# Interface changes in a minibinder against a thioredoxin superfamily protein

The target was a putative thioredoxin superfamily protein from Mesangiospermae.

Target sequence: MHGAHTHRLRSSGGVRLELTPTTTSPLSIDTSESTEMRIQRLITENPVIIFSRSSCCMCHVMKRLLSSLGVHPTVIELEEDEIHALSVSLPDGGAEAETVAPAVFIGGARVGGLETLVGLHLSGHLVPMLVEVGVLVL

Starting binder: NEEEEEEEENEEDRFLIKKVRPLFRRIRRAIRRNADKSKIFSIIKKIIKIMEKLSGSTSPKVLYRFEHELIEILPIIANQ

A model of the two together, with the target as the first chain:
Amino acid sequence: MHGAHTHRLRSSGGVRLELTPTTTSPLSIDTSESTEMRIQRLITENPVIIFSRSSCCMCHVMKRLLSSLGVHPTVIELEEDEIHALSVSLPDGGAEAETVAPAVFIGGARVGGLETLVGLHLSGHLVPMLVEVGVLVL
Amino acid sequence: NEEEEEEEENEEDRFLIKKVRPLFRRIRRAIRRNADKSKIFSIIKKIIKIMEKLSGSTSPKVLYRFEHELIEILPIIANQ
Repeated sequence: MHGAHTHRLRSSGGVRLELTPTTTSPLSIDTSESTEMRIQRLITENPVIIFSRSSCCMCHVMKRLLSSLGVHPTVIELEEDEIHALSVSLPDGGAEAETVAPAVFIGGARVGGLETLVGLHLSGHLVPMLVEVGVLVL
Repeated sequence: NEEEEEEEENEEDRFLIKKVRPLFRRIRRAIRRNADKSKIFSIIKKIIKIMEKLSGSTSPKVLYRFEHELIEILPIIANQ
């Protein structure tokens, strides 16, 4: 089953927590990274990334839309406190935190949820955006 | 989703199908009549909202079918 691959990718898991005990060296990769800092780093490091709640139908549709264009986004499932951290990074100040996920980020910029993604595709803006960030080649 | 197992429907599956199938028919009619993309998009938004509300109680097979149908219709509209 195609979709099974995306649900096994919990990149915010305990792996980073195991690196913490070797702390305090300026040269080490040990990070006391806040949830907000981790989310920002993920956005920066991944040209196309989707943040979602667990078992999100709309995330599946977004992933499939992008896959139909040949783009395979990084998909990260967030807990509710992590979704709150995502919401405070929004220009609107996170007033509507419960509507923040699922959301796709392309080239470090928040595009939005499925409705926005479909709108961009139908208006002919999505493909050029994906080309610009280098995940799609025409 | 592999391409099988479409026979099991619960009450929520039937309700989703009843709400969504007419909306897809409206989209196909609008495409045939060369309607404005914004009108078609407004119907798509209704489908998304209904699927979002019912996804927690609807079987994956039914959801996947409508997800697939949505993905297939988008290029047709985009190329108008």

All structures and outcomes here were computed, and none was measured.

## Helices 2 and 3, facing target M58, R64 and E115

I44M/I48Y probably left the binder holding the target far less tightly, as predicted against the starting baseline. Binder I44 on helix 2 had only grazed target V118 and L122, and methionine found no lasting partner. Binder I48 had rested on target L114, while tyrosine also reached M58 and E115. Binder I71 meanwhile lost target L65, so the extra bulk may have shifted how the helices sat.

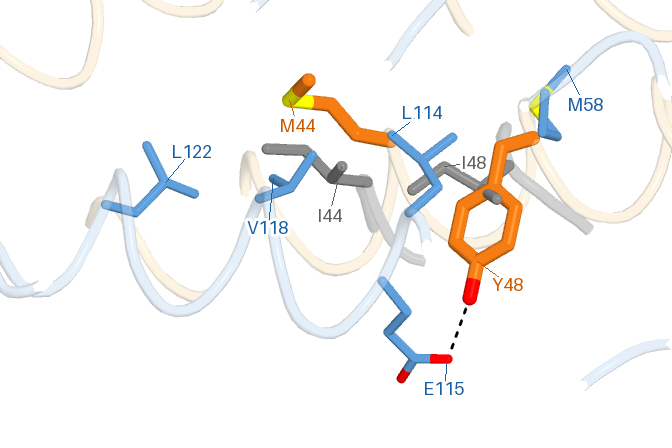
I48Y and I44M near target M58, L114, E115, V118 and L122, with old side chains gray, new ones orange and target residues blue. The close-ups each come from a single predicted structure, whose polar contacts are dashed; the text goes by what most predictions agree on, which may be fewer bonds.

In terms of predicted binding, E52K/T58G presumably put the binder on par with the baseline. Binder position 52 lay against target M58 with either charge, suggesting that this contact relied on the side chain's hydrocarbon stem. The binder's loop position 58 stayed clear of the target.

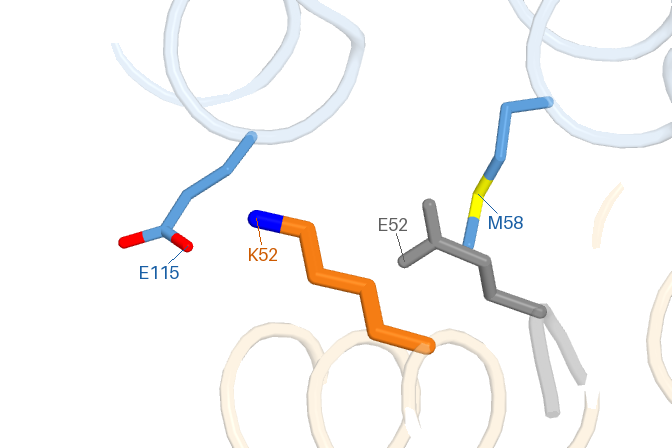
E52K beside target M58 and E115.

With K45N/E67N, the modelled complex seemed far more loosely bound. Binder N45 stayed against target E115 and added a hydrogen bond. On helix 3, binder N67 kept target V61 but traded a salt bridge with target R64 for a hydrogen bond to the backbone of target C57. New hydrogen bonds were evidently no guarantee of improvement.

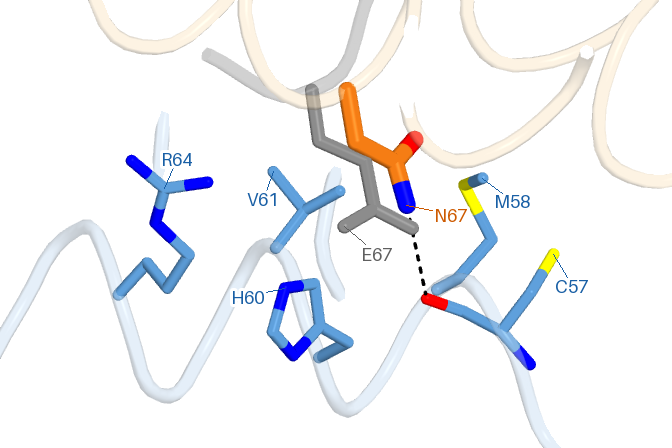
E67N among target C57, H60, V61 and R64.

N1L/K45N probably weakened predicted binding a great deal. The binder's first residue had no lasting contact in either form, while N45 only brushed target E115, where lysine had lain against it. That made K45N the likelier culprit in both mutants containing it.

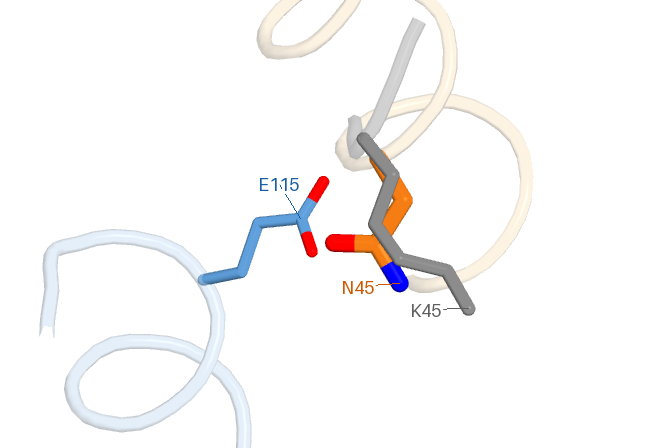
K45N opposite target E115.

For predicted binding, I48Y/E67F presumably made the binder far inferior to the baseline. The original residues had contacted target L114, V61 and R64, but the mutant could not be placed reliably, so its contacts offered no explanation. Tyrosine at binder position 48 had now appeared in two large losses, hinting at a size limit.

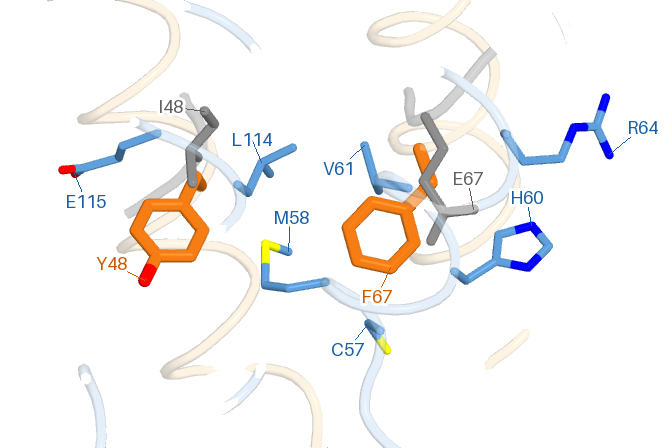
I48Y and E67F with target V61, R64, L114 and E115.

## The edges, near target C57 and L122

With I44V/I77T, the predicted complex seemed more loosely bound. Binder V44 only grazed target V118, and T77 on helix 3 kept little of isoleucine's contact with target L122. Both changes removed hydrocarbon beside a nonpolar patch, which plausibly left it less well covered.

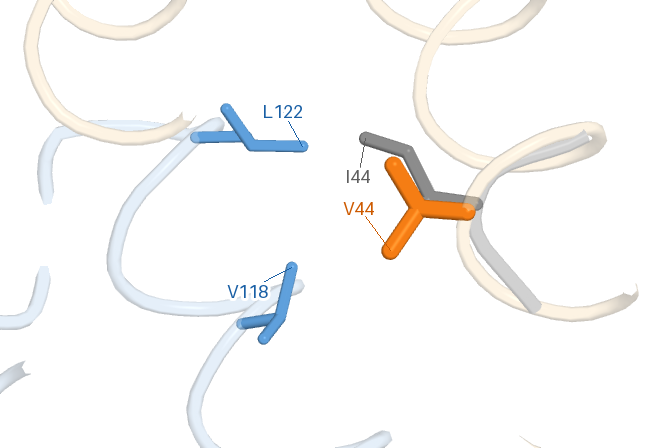
I44V near target V118 and L122.

S55E/L74I probably left the binder gripping the target more tightly in the prediction, and this mutant became the baseline. Binder S55 had simply touched target C57, whereas glutamate also hydrogen-bonded to its backbone, a natural role for a carboxylate. Binder I74 kept target V118 but gave up L65 and L122. Elsewhere, binder M51 gained target M58, and binder E67 hydrogen-bonded to target H60. Neither change was tested alone.

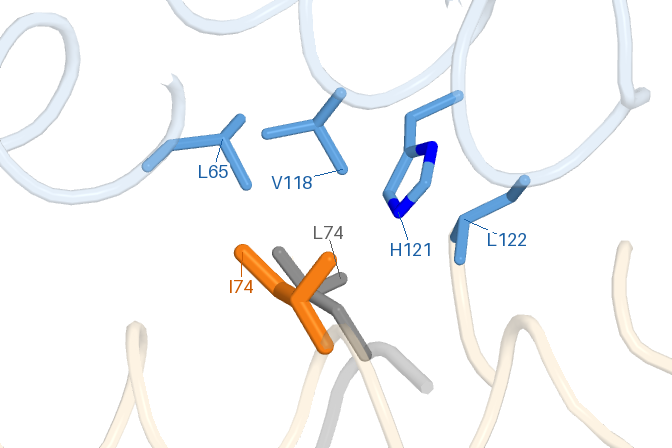
L74I among target L65, V118, H121 and L122.

In terms of computed binding, K45L/E52W presumably made the binder inferior to the new baseline. Binder L45 still touched target E115 but offered the acid no polar partner. Binder W52 kept target M58 and reached P102. Either the mismatch at 45 or the bulk at 52 could have been responsible.

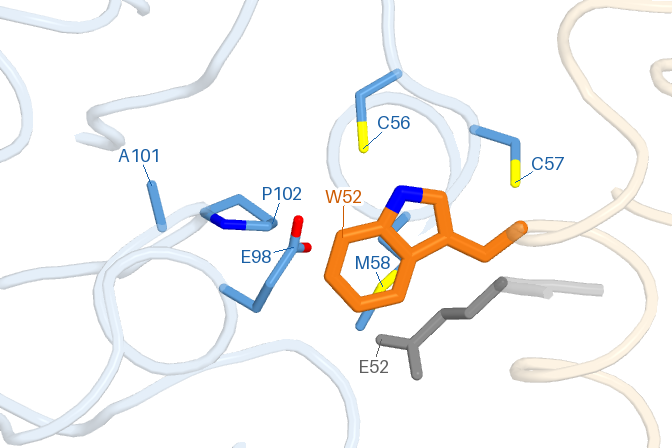
E52W near target M58, E98, A101 and P102.

## Helix 3, along target H60, V61 and R64

With L63Q/E67D, the modelled complex seemed just as tightly bound. Binder Q63 touched target C57 as leucine had. The shorter D67 stayed on target H60 and V61 but lost C57 and the hydrogen bond to H60, which therefore looked dispensable.

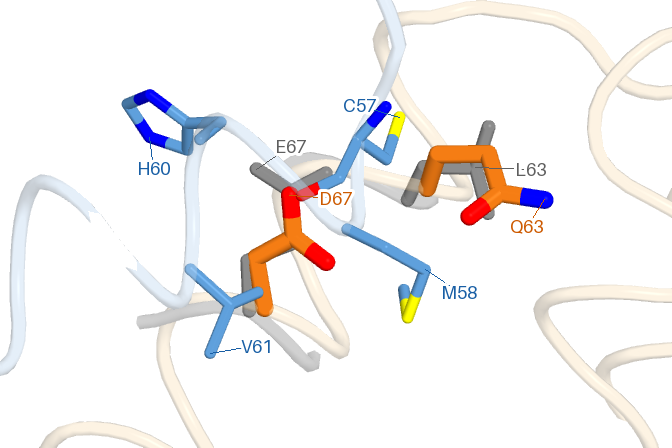
E67D and L63Q beside target C57, H60 and V61.

Y64A/H68D probably tightened predicted binding, and both changes joined the baseline. Binder Y64 had only skimmed target H60, and alanine made no lasting contact. Binder H68 had no steady partner by this point, whereas aspartate formed a salt bridge with target R64. An acid suits that arginine, but removing the tyrosine may also have helped the helices settle, since binder I48 gained target M58 and binder M51 gained target C57.

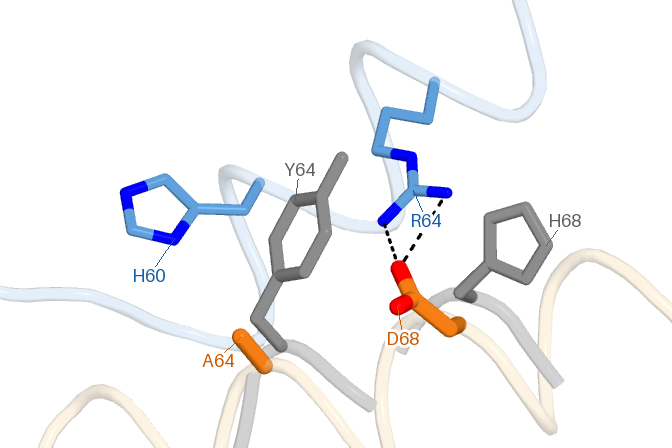
H68D and Y64A opposite target H60 and R64.

For predicted binding, E55D/E67L presumably put the binder below the baseline. Binder D55 kept the backbone hydrogen bond to target C57, while L67 held target C57 and V61 but lost H60. The contacts just gained by binder I48 and M51 also disappeared. Perhaps the shorter acid pulled helix 2 out of position, though the leucine could equally have mattered.

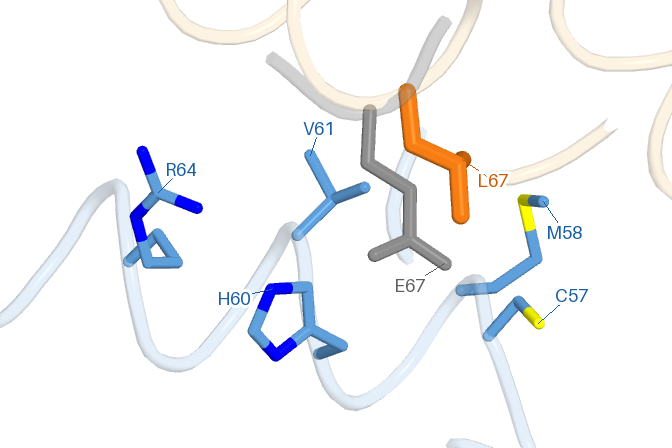
E67L among target C57, H60, V61 and R64.

With K49R/I71L, the computed complex seemed as tightly bound as before. Binder R49 preserved lysine's salt bridge with target E115, and L71 covered target V61, R64 and L65 just as isoleucine had. Both changes conserved the chemistry, and neither was kept.

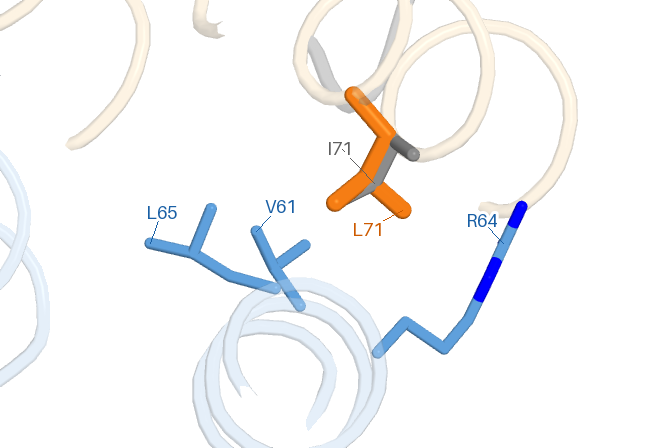
I71L against target V61, R64 and L65.

## The nonpolar surface around target M58, L65 and V118

I48L/E67S probably left predicted binding about where it was. Binder L48 met the same target residues as isoleucine: M58, L114 and E115. Binder S67 lost target H60 and scarcely reached C57 and V61, further evidence that glutamate was not essential there.

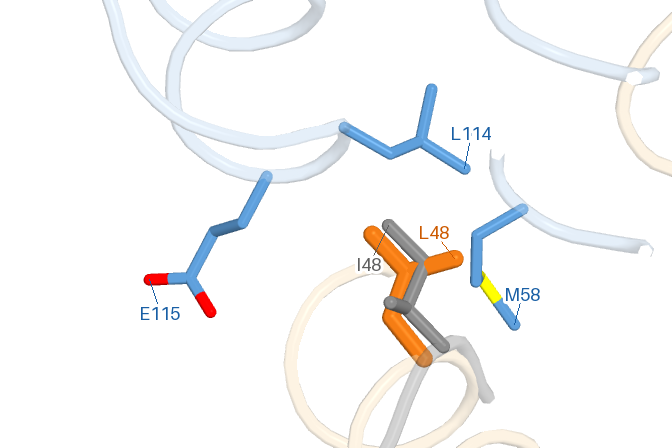
I48L against target M58, L114 and E115.

In terms of modelled binding, L63Q/I71F presumably made the binder inferior to the baseline. Binder position 63 remained at the fringe of target C57. Binder F71 kept target R64 and L65 but exchanged V61 for S68, and binder K49 lost its salt bridge. Since L63Q had appeared in a neutral mutant, the ring was the likelier problem, perhaps fitting poorly where a branched chain had sat.

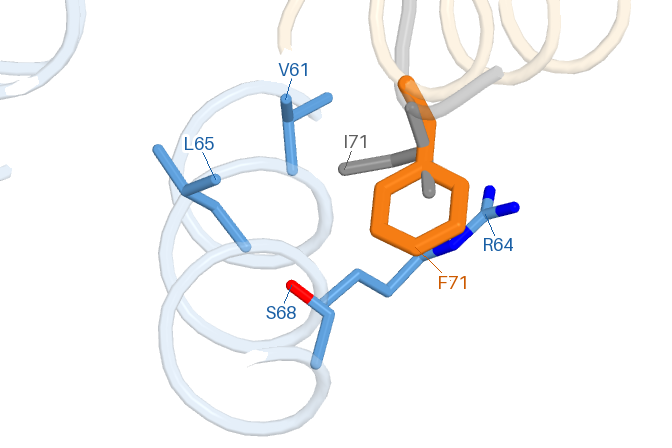
I71F near target V61, R64, L65 and S68.

With I48M/S57E, the predicted complex seemed just as tightly bound. Binder M48 added target V118 to isoleucine's contacts, while the binder's loop position 57 stayed away from the target. The bridge from binder K49 to target E115 was lost, possibly offsetting the extra reach.

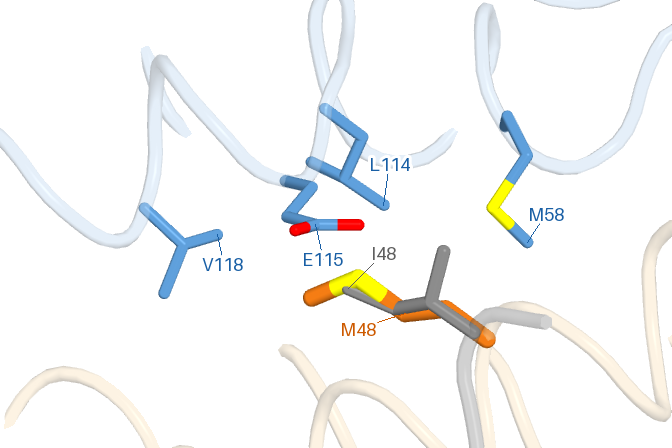
I48M among target M58, L114, E115 and V118.

K45S/E52F probably left the binder holding on equally well in the prediction. Binder S45 stayed against target E115 and hydrogen-bonded to it, and F52 kept target M58 while adding E98. Position 45 thus did not seem to require a positive charge, and the contacts did not explain why serine fared better than asparagine.

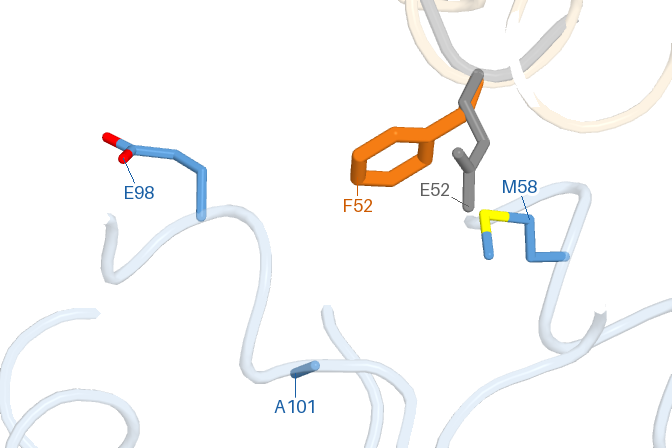
E52F beside target M58, E98 and A101.

For computed binding, I48M/D68F presumably kept the binder level with the baseline. Binder M48 again reached target V118, while F68 gave up the salt bridge and merely brushed target R64. That bridge therefore looked replaceable, although a new one between binder E55 and target R53 may have compensated.

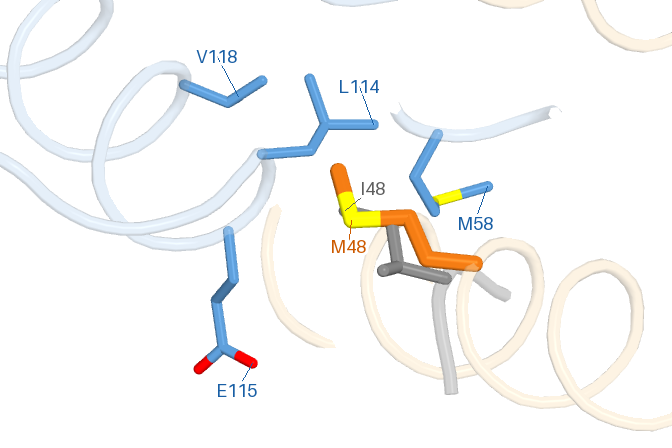
I48M facing target M58, L114, E115 and V118.

With F41Q/I71Y, the modelled complex seemed more loosely bound. Binder F41 on helix 2 had spread across target E115, V118, G119 and L122, but glutamine retained only G119. Binder Y71 left target V61 and L65, touching H60 and hydrogen-bonding to the backbone of R64. Both changes sacrificed nonpolar contact, a plausible cause of the loss.

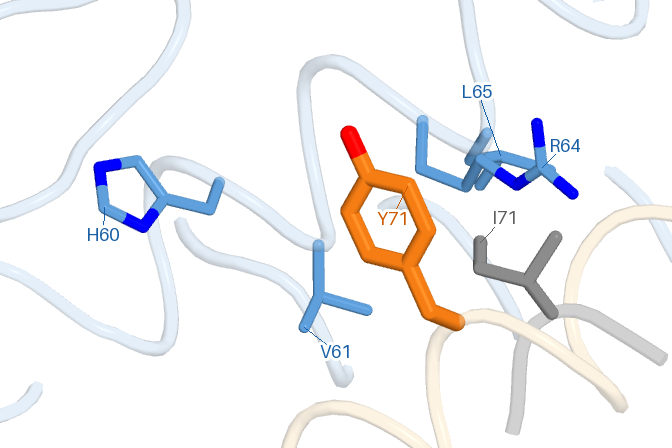
I71Y near target H60, V61, R64 and L65.

E55N/I74N probably made predicted binding far weaker. Binder N55 kept the backbone hydrogen bond to target C57 but carried no charge. Binder N74 moved from target V118 to L65 and H121. Placing an amide in largely nonpolar surroundings may have been costly, though this could not be separated from the change at 55.

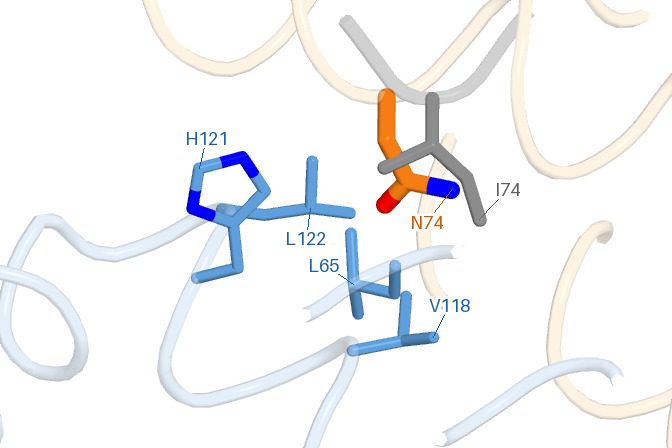
I74N among target L65, V118, H121 and L122.

## The whole interface

The best design carried S55E/Y64A/H68D/L74I. It was predicted to bind far better than the starting binder, with a confidently modelled interface.

Final binder: NEEEEEEEENEEDRFLIKKVRPLFRRIRRAIRRNADKSKIFSIIKKIIKIMEKLEGSTSPKVLARFEDELIEIIPIIANQ

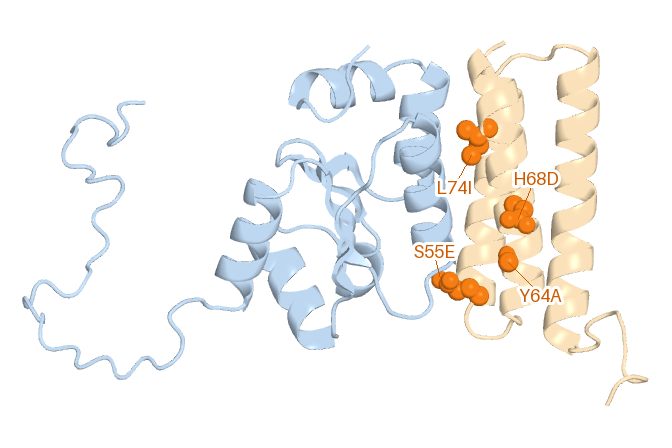
The final complex, with the target pale blue, the binder pale orange and side chains that differ from the start as orange spheres.

The predictions favored a nonpolar face on binder helices 2 and 3, covering target M58, V61, L65, L114, V118 and L122. On the binder, that meant isoleucine, leucine or methionine at 48, isoleucine or leucine at 71, and hydrophobic residues such as F41, M51, I74 and I77. Around this face, the best design set binder E55 against the backbone of target C57, binder K45 and K49 beside target E115, and binder D68 opposite target R64, with a small residue at binder position 64. Binder positions 52, 67 and 68 appeared to tolerate quite different side chains.

The predictions argued against tyrosine at binder position 48, aromatic rings at 71, asparagine at 45, and polar residues at 41, 74 or 77. Both mutants that shortened binder E55 also lost ground. Because the changes came in pairs, these preferences remained inferences, best supported where they recurred with different partners, as at 45, 48 and 71.